# Designing a nanobody against a bacterial toxin

Bacterial toxin target: MKFEWDEAKNSVLKKTRNVCFEDVLVAMSEDRLLDVVPHHNQERYAHQKLFIVKIRAYVYYVPFVEDDEKIFLKNIIPSRKYQKYYTQEKSNG

Starting nanobody, numbered sequentially along the chain: EVQLLESGGGLVQPGGSLRLSCAASGRTDSDYSLAWFRQAPGKERELVSEIDLDGGLYYADSVKGRFTISRDNSKNTLYLQMNSLKPEDTAVYYCNAEDFRSGPPKDYWGQGTLVTVSS

This is the structural model for those sequences.
Amino acid sequence: MKFEWDEAKNSVLKKTRNVCFEDVLVAMSEDRLLDVVPHHNQERYAHQKLFIVKIRAYVYYVPFVEDDEKIFLKNIIPSRKYQKYYTQEKSNG
Amino acid sequence: EVQLLESGGGLVQPGGSLRLSCAASGRTDSDYSLAWFRQAPGKERELVSEIDLDGGLYYADSVKGRFTISRDNSKNTLYLQMNSLKPEDTAVYYCNAEDFRSGPPKDYWGQGTLVTVSS
Repeated sequence: MKFEWDEAKNSVLKKTRNVCFEDVLVAMSEDRLLDVVPHHNQERYAHQKLFIVKIRAYVYYVPFVEDDEKIFLKNIIPSRKYQKYYTQEKSNG
Repeated sequence: EVQLLESGGGLVQPGGSLRLSCAASGRTDSDYSLAWFRQAPGKERELVSEIDLDGGLYYADSVKGRFTISRDNSKNTLYLQMNSLKPEDTAVYYCNAEDFRSGPPKDYWGQGTLVTVSS
């Protein structure tokens, strides 16, 4: 399974969010893939799933599509919902 | 550097409606993840609703179908339309903007506006 993305989008993410698709791959290789869920808006984003990943100290969702040969990463969005659910455990406090 | 000021809170009867506003000033040219939080007496602050950087909308289960988050970029204002209010919605409501452009993400908070739902 190969990972691909749009390099123009990747450049925008680096500039505007201080994050890139390579960070997603690193997070996965370092066991920081927290979950895989269907996209919450199937009407607009049909066939998309989300990787839930921790990059540095924050949680992002990463919409992707896949076929038999590849996974195409679409975006990297920070999420307060997932940040709260996956990294701020009251029992760890 | 962004400053946030909430308004629109008040006393309302159960079943009533309120519209909260959050005016942003200062540095408003950055993309922010925008949210409303609330804190009821004796409870921890909780996320009520969010507009993420992709325009995705989130609502806590307790407010789904009753609250609507929106924004007007021409006025740099975030809104929360609250319908069918219940006593359990009583809380101080806070506007939040989070900036991801550089370094660790930075949170900016308003001072809050009180919503009281009581007969």

Every structure and binding effect described here is computed, not measured.

## Y58I

Binder Tyr58, in CDR2, rests against target Lys81. Predicted binding after Y58I is far worse than that of the baseline, the best design so far, which here is the starting sequence. No reliable complex emerges. A flat ring probably supports the lysine's long chain better than a branched isoleucine can.

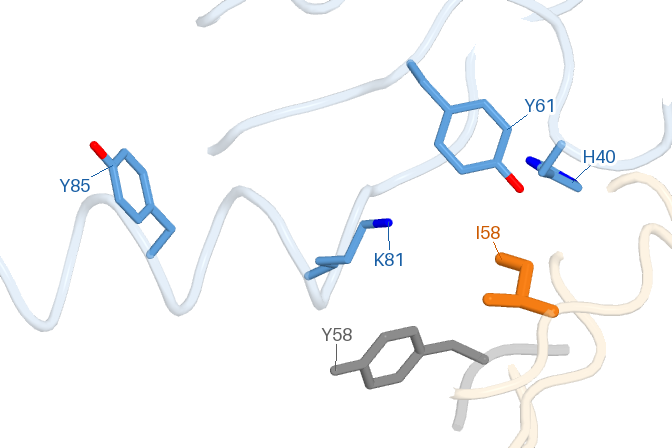
Y58I with the old side chain in gray, the new one in orange, and target His40, Tyr61, Lys81 and Tyr85 in blue. Each close-up shows one of several predicted models, with close polar atoms joined by dashes; some don't hold up in repeat predictions, and the text doesn't count them.

## F100E

Binder Phe100, in CDR3, lies against target Tyr58 and Pro78. By the model's reckoning, F100E is a far weaker binder than the baseline. Its placement is uncertain, but a carboxylate seems a poor match for these largely nonpolar rings.

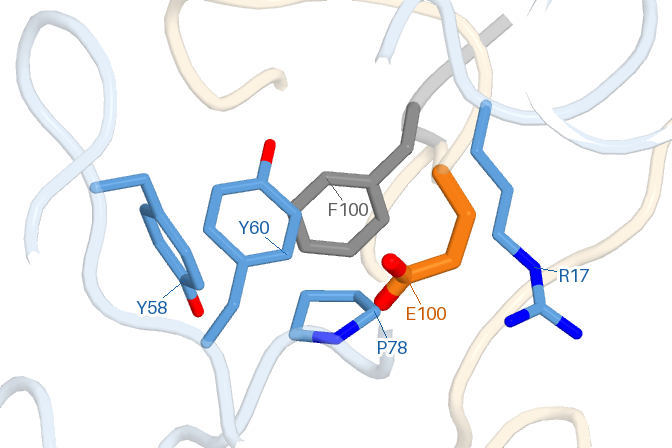
F100E overlaid on the baseline pose, with target Arg17, Tyr58, Tyr60 and Pro78.

## E98D

Binder Glu98, in CDR3, forms a salt bridge with target Arg80 and both touches and hydrogen-bonds to target Tyr58. The predicted outcome of E98D is a loss of binding. Aspartate keeps the salt bridge and leans on Arg80 but loses the tyrosine, suggesting that reach matters here.

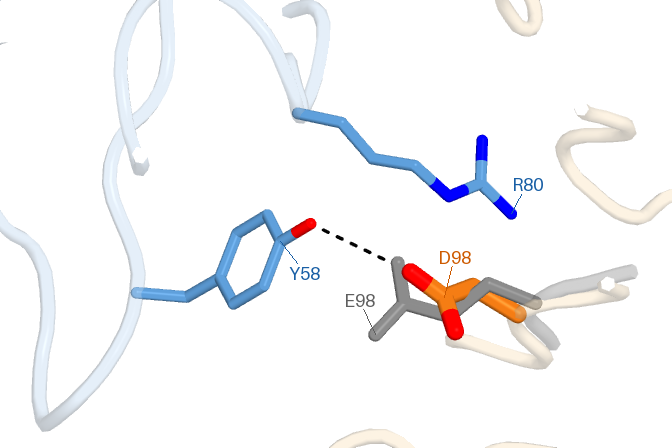
E98D with target Tyr58 and Arg80.

## F100A

This replacement removes the binder ring that meets target Tyr58 and Pro78. Modelled binding after F100A falls far below the baseline, with no dependable binding geometry. Alanine adds no charge, so losing the ring is apparently damaging in itself.

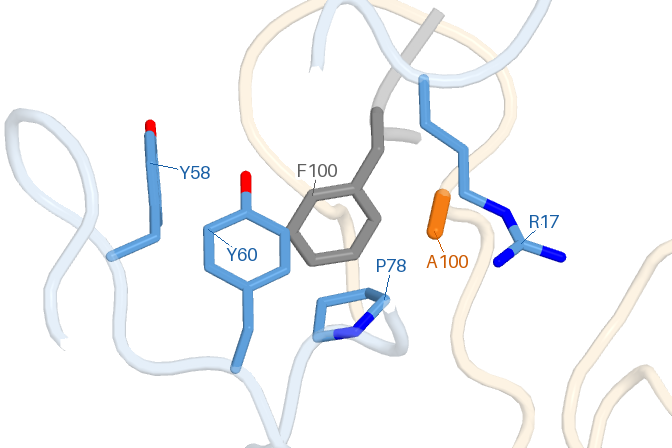
F100A with target Arg17, Tyr58, Tyr60 and Pro78.

## L34Q

Binder Leu34, in CDR1, only grazes target Arg80. The model rates L34Q a weaker binder than the baseline. Glutamine is just as peripheral, but contacts with Arg80 shift: binder Ser33 loses its backbone hydrogen bond and Ala35 its contact, while Glu98 gains packing and Asp107 a salt bridge. The leucine may help by positioning its neighbors.

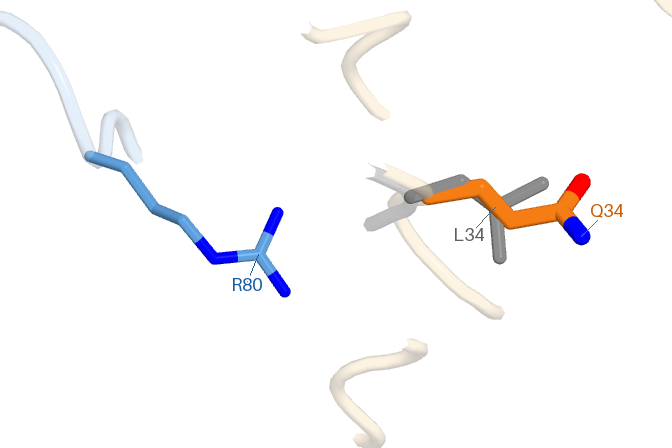
L34Q with target Arg80.

## E50W/D52W

In CDR2, binder Glu50 holds target Arg80 through a salt bridge, packing and a hydrogen bond to the target backbone. Binder Asp52 hydrogen-bonds to target Tyr61 and touches it and Ile77. The computed result of E50W/D52W is a large loss of binding, without a credible pose. Tryptophans likely crowd the site and cannot replace the acids' polar bonds, though the blame cannot be divided between them.

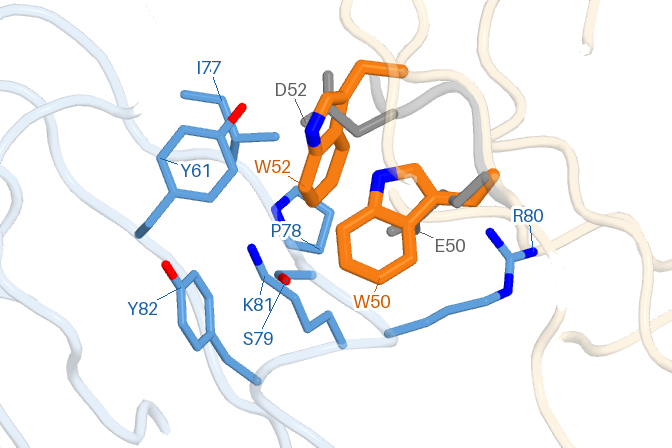
E50W/D52W overlaid on the baseline pose, with target residues including Tyr61, Ile77 and Arg80.

## N96W

Binder Asn96, at the base of CDR3, hydrogen-bonds to target Arg80. Binding after N96W is expected to be far worse than the baseline's. The model cannot settle on a complex, plausibly because the indole removes a hydrogen-bond acceptor and takes space the arginine needs.

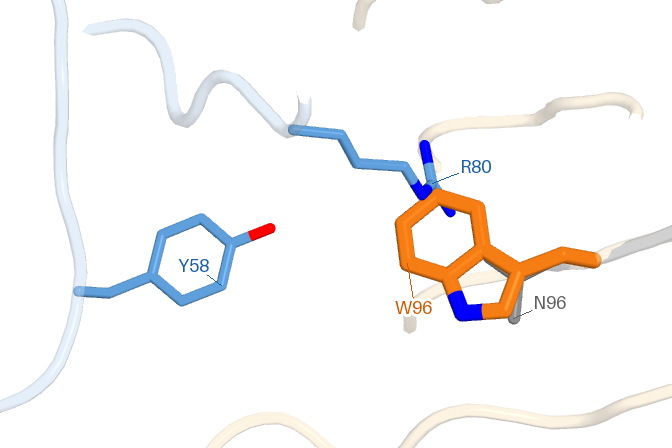
N96W overlaid on the baseline pose, with target Tyr58 and Arg80.

## G103R

Binder Gly103, in CDR3, brushes target Asn18. In the model, G103R binds about as well as the baseline and is not carried forward. The arginine rests against target Arg56, bringing like charges together, while binder Ser33, Ala35 and Phe37 lose contacts with target Arg80. The added packing may offset these costs.

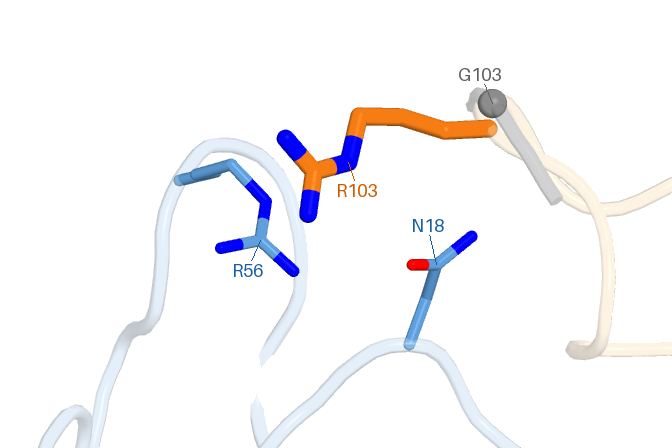
G103R with target Asn18 and Arg56.

## S102D

Binder Ser102, also in CDR3, makes only glancing contact with target Asn18. S102D brings a predicted loss of binding. The aspartate finds no lasting partner, and binder Ser33 loses its backbone bond to target Arg80. Binder Glu98 and Asp107 gain contacts with Arg80, and Phe100 with target Arg17, so this mixed picture does not clearly explain the loss.

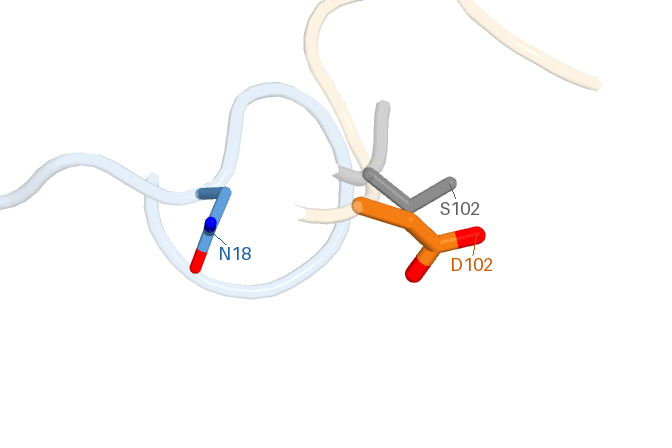
S102D with target Asn18.

## D54I

Binder Asp54, in CDR2, hydrogen-bonds to target Asn75 and touches Ile77. Computed binding after D54I is far worse than the baseline's, and the docking is unreliable. Despite the nearby target isoleucine, this position seems to need a side chain capable of hydrogen bonding.

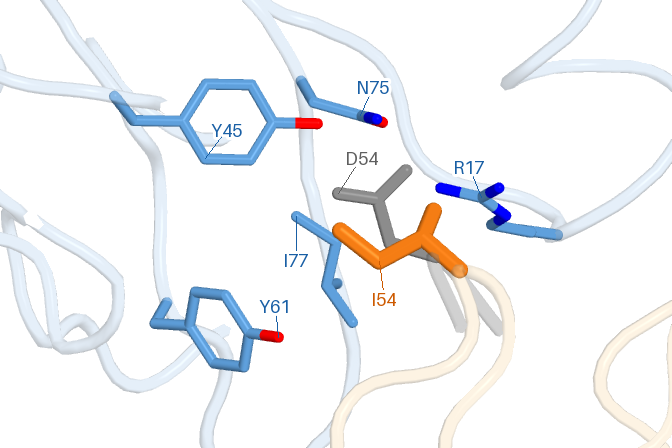
D54I with target residues including Tyr61, Asn75 and Ile77.

## D52E

Binder Asp52 sits against target Tyr61 and Ile77, hydrogen-bonding to the tyrosine. The model makes D52E a far weaker binder than the baseline and gives it no trustworthy placement. The charge is unchanged, so the extra methylene probably spoils a close fit.

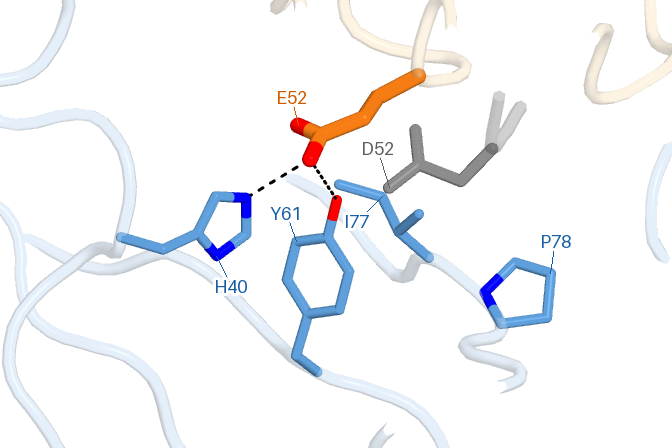
D52E with target His40, Tyr61, Ile77 and Pro78.

## D54K/Y58I

These replacements affect binder Asp54, which meets target Asn75 and Ile77, and binder Tyr58, which meets target Lys81. The predicted outcome is a large loss of binding, with no well-defined complex. Y58I does that alone, so little can be concluded about the lysine.

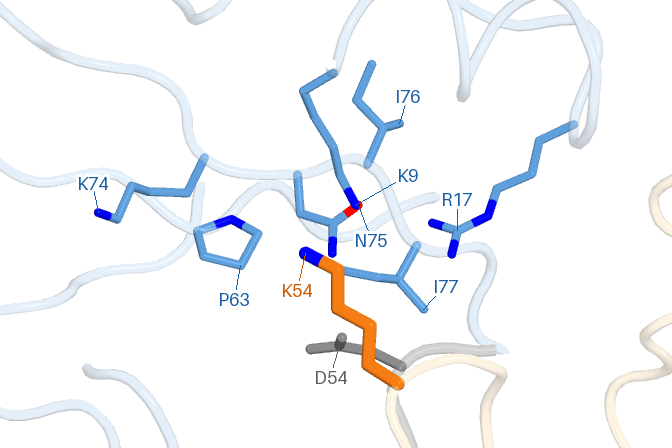
D54K from this pair, overlaid on the baseline pose, with target residues including Lys74, Asn75 and Ile77.

## E98R

E98R reverses the charge of the binder residue that bonds to target Tyr58 and Arg80. Predicted binding after E98R is better than the baseline's, and this design becomes the new baseline. Arg98 gives up the salt bridge and tyrosine contacts and lies against Arg80 despite their like charges. Arginines can stack, especially with acids such as binder Glu50 close by, which may explain the gain.

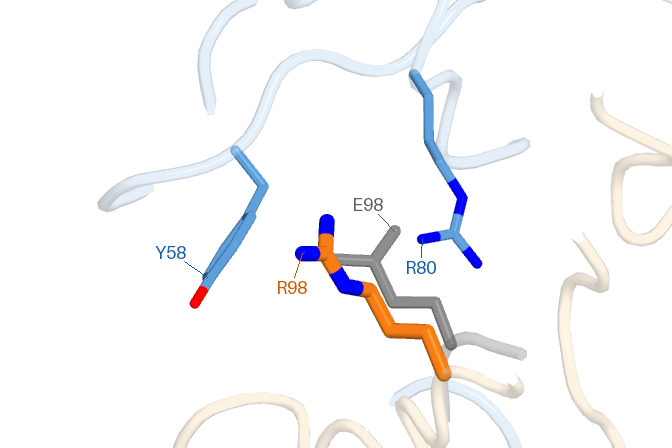
E98R with target Tyr58 and Arg80.

## S33A/D54Q

In the new baseline, binder Ser33 in CDR1 hydrogen-bonds to target Arg80 through both backbone and side chain, while binder Asp54 only touches target Ile77. By the model's reckoning, S33A/D54Q is a stronger binder, and both replacements are carried forward.

Ala33 retains the backbone bond. Gln54 hydrogen-bonds to target His39 and Tyr61 and lies against Tyr61 and Ile77. Binder Tyr58 also gains contact with target Tyr85, and binder Asp107 forms a salt bridge with target Arg80. The longer polar reach of glutamine is a plausible contributor, but neither replacement is tested alone.

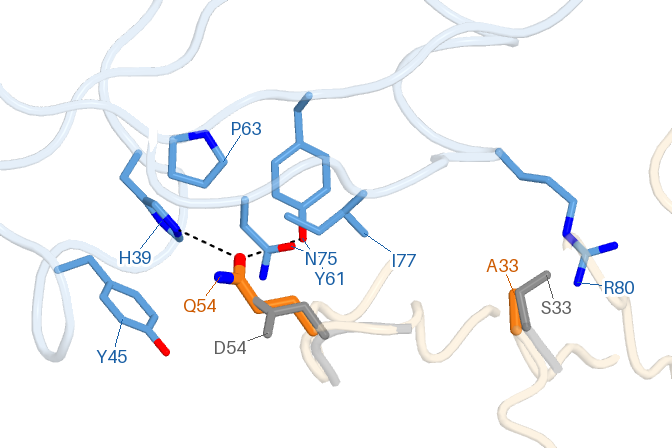
S33A/D54Q with target residues including His39, Tyr61, Ile77 and Arg80.

## F100L

Binder Phe100 now rests mainly on target Pro78. The modelled outcome of F100L is a large loss of binding, with no convincing pose. Together with the glutamate and alanine designs, this suggests that the site needs an aromatic face and that hydrophobicity alone is insufficient.

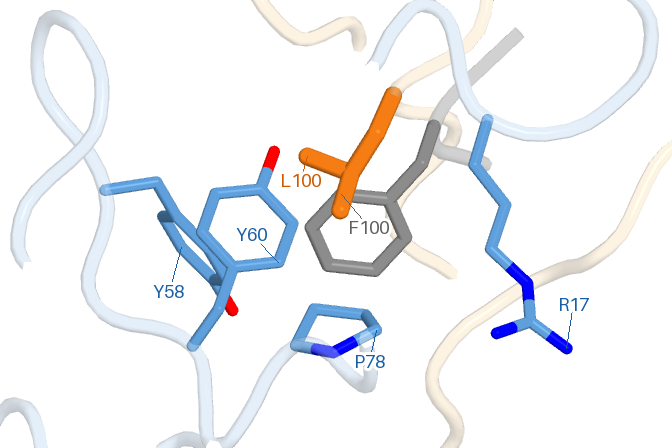
F100L with target Arg17, Tyr58, Tyr60 and Pro78.

## R98S

Binder Arg98 lies alongside target Arg80. Binding after R98S is predicted to be far worse than the baseline's. Serine hydrogen-bonds to Arg80, but the packing disappears, as do binder Ala33's backbone bond to Arg80 and binder Tyr58's contact with target Tyr85. With arginine beating glutamate and glutamate beating aspartate, length seems to matter more than charge here.

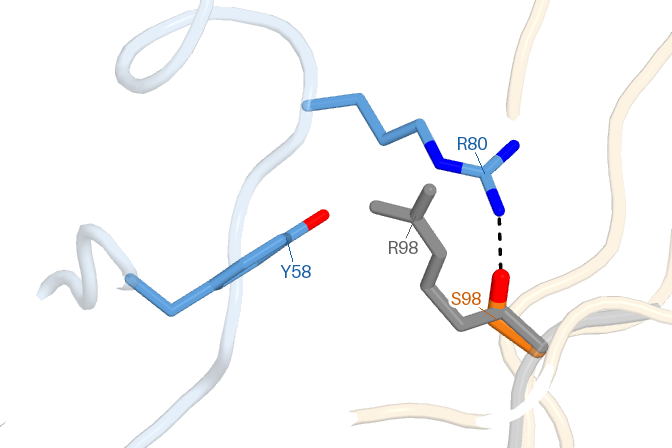
R98S with target Tyr58 and Arg80.

## P105A

Binder Pro105, in CDR3, touched target Tyr58 at the start but has no persistent contact in the current baseline. The model ranks P105A as a stronger binder, so it is kept. Ala105 sits against target Tyr58 and hydrogen-bonds to it through the binder backbone, while binder Phe37 gains contact with target Gly93. Removing proline frees a backbone NH and relaxes the loop, either of which could allow this fit.

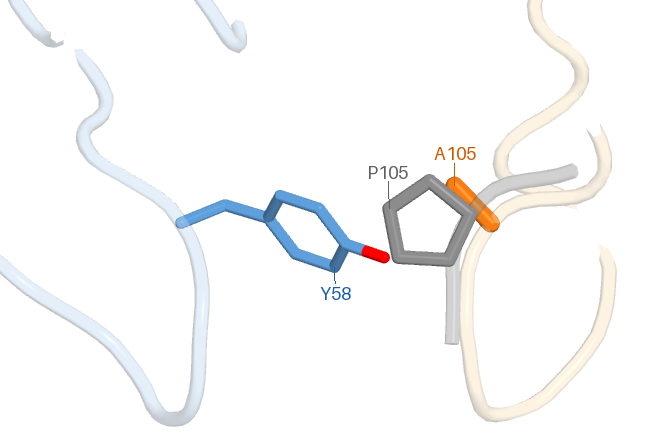
P105A with target Tyr58.

## A33L/L34R

Binder Ala33 makes a backbone hydrogen bond to target Arg80, which binder Leu34 only skims. The computed outcome of A33L/L34R is a large loss of binding, and the complex is poorly defined. Extra bulk at 33 or a charge at 34 could distort this stretch of CDR1, but their effects are not separated.

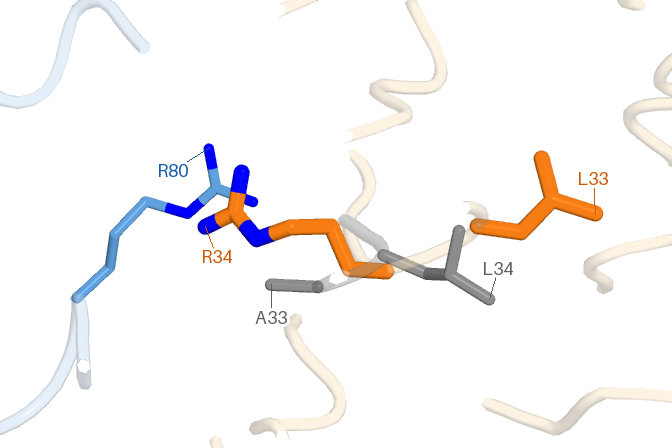
A33L/L34R overlaid on the baseline pose, with target Arg80.

## The resulting design

The best design overall is S33A/D54Q/E98R/P105A. It is predicted to bind far better than the starting nanobody, with a confidently modelled interface.

Final sequence: EVQLLESGGGLVQPGGSLRLSCAASGRTDSDYALAWFRQAPGKERELVSEIDLQGGLYYADSVKGRFTISRDNSKNTLYLQMNSLKPEDTAVYYCNARDFRSGPAKDYWGQGTLVTVSS

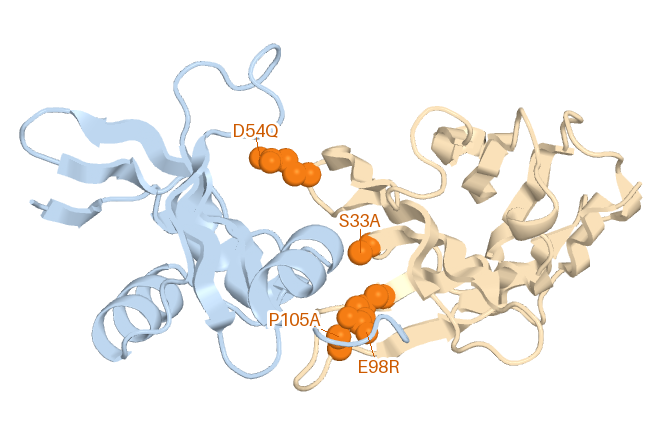
The final complex, with the target in pale blue, the binder in pale orange and the changed side chains as orange spheres.

## What this target wants

The predictions favor a binder that encloses target Arg80. Binder Glu50 and Asp107 supply salt bridges, Asn96 and the backbone of residue 33 supply hydrogen bonds, and Phe37, Leu47 and Arg98 supply packing. Position 98 does best with a long side chain, even a positive one.

Around that center, the model prefers aromatic rings at binder 100, against target Arg17, Tyr58 and Pro78, and at binder 58, against target Lys81 and Tyr85. Facing target Tyr61 and Ile77, it favors a short aspartate at binder 52 and a polar residue at 54, with glutamine in the best design. Alanine at binder 105 suits the contact with target Tyr58. The framework contributes too, with binder Glu44 pairing with target Lys90, and Phe37 and Trp109 meeting the target's C-terminal tail.

The predictions argue against bulky replacements around target Arg80, removing either aromatic ring, lengthening binder Asp52 or shortening residue 98. Isoleucine at binder 54, glutamine at 34 and aspartate at 102 are also disfavored, the last two even though those positions hardly meet the target.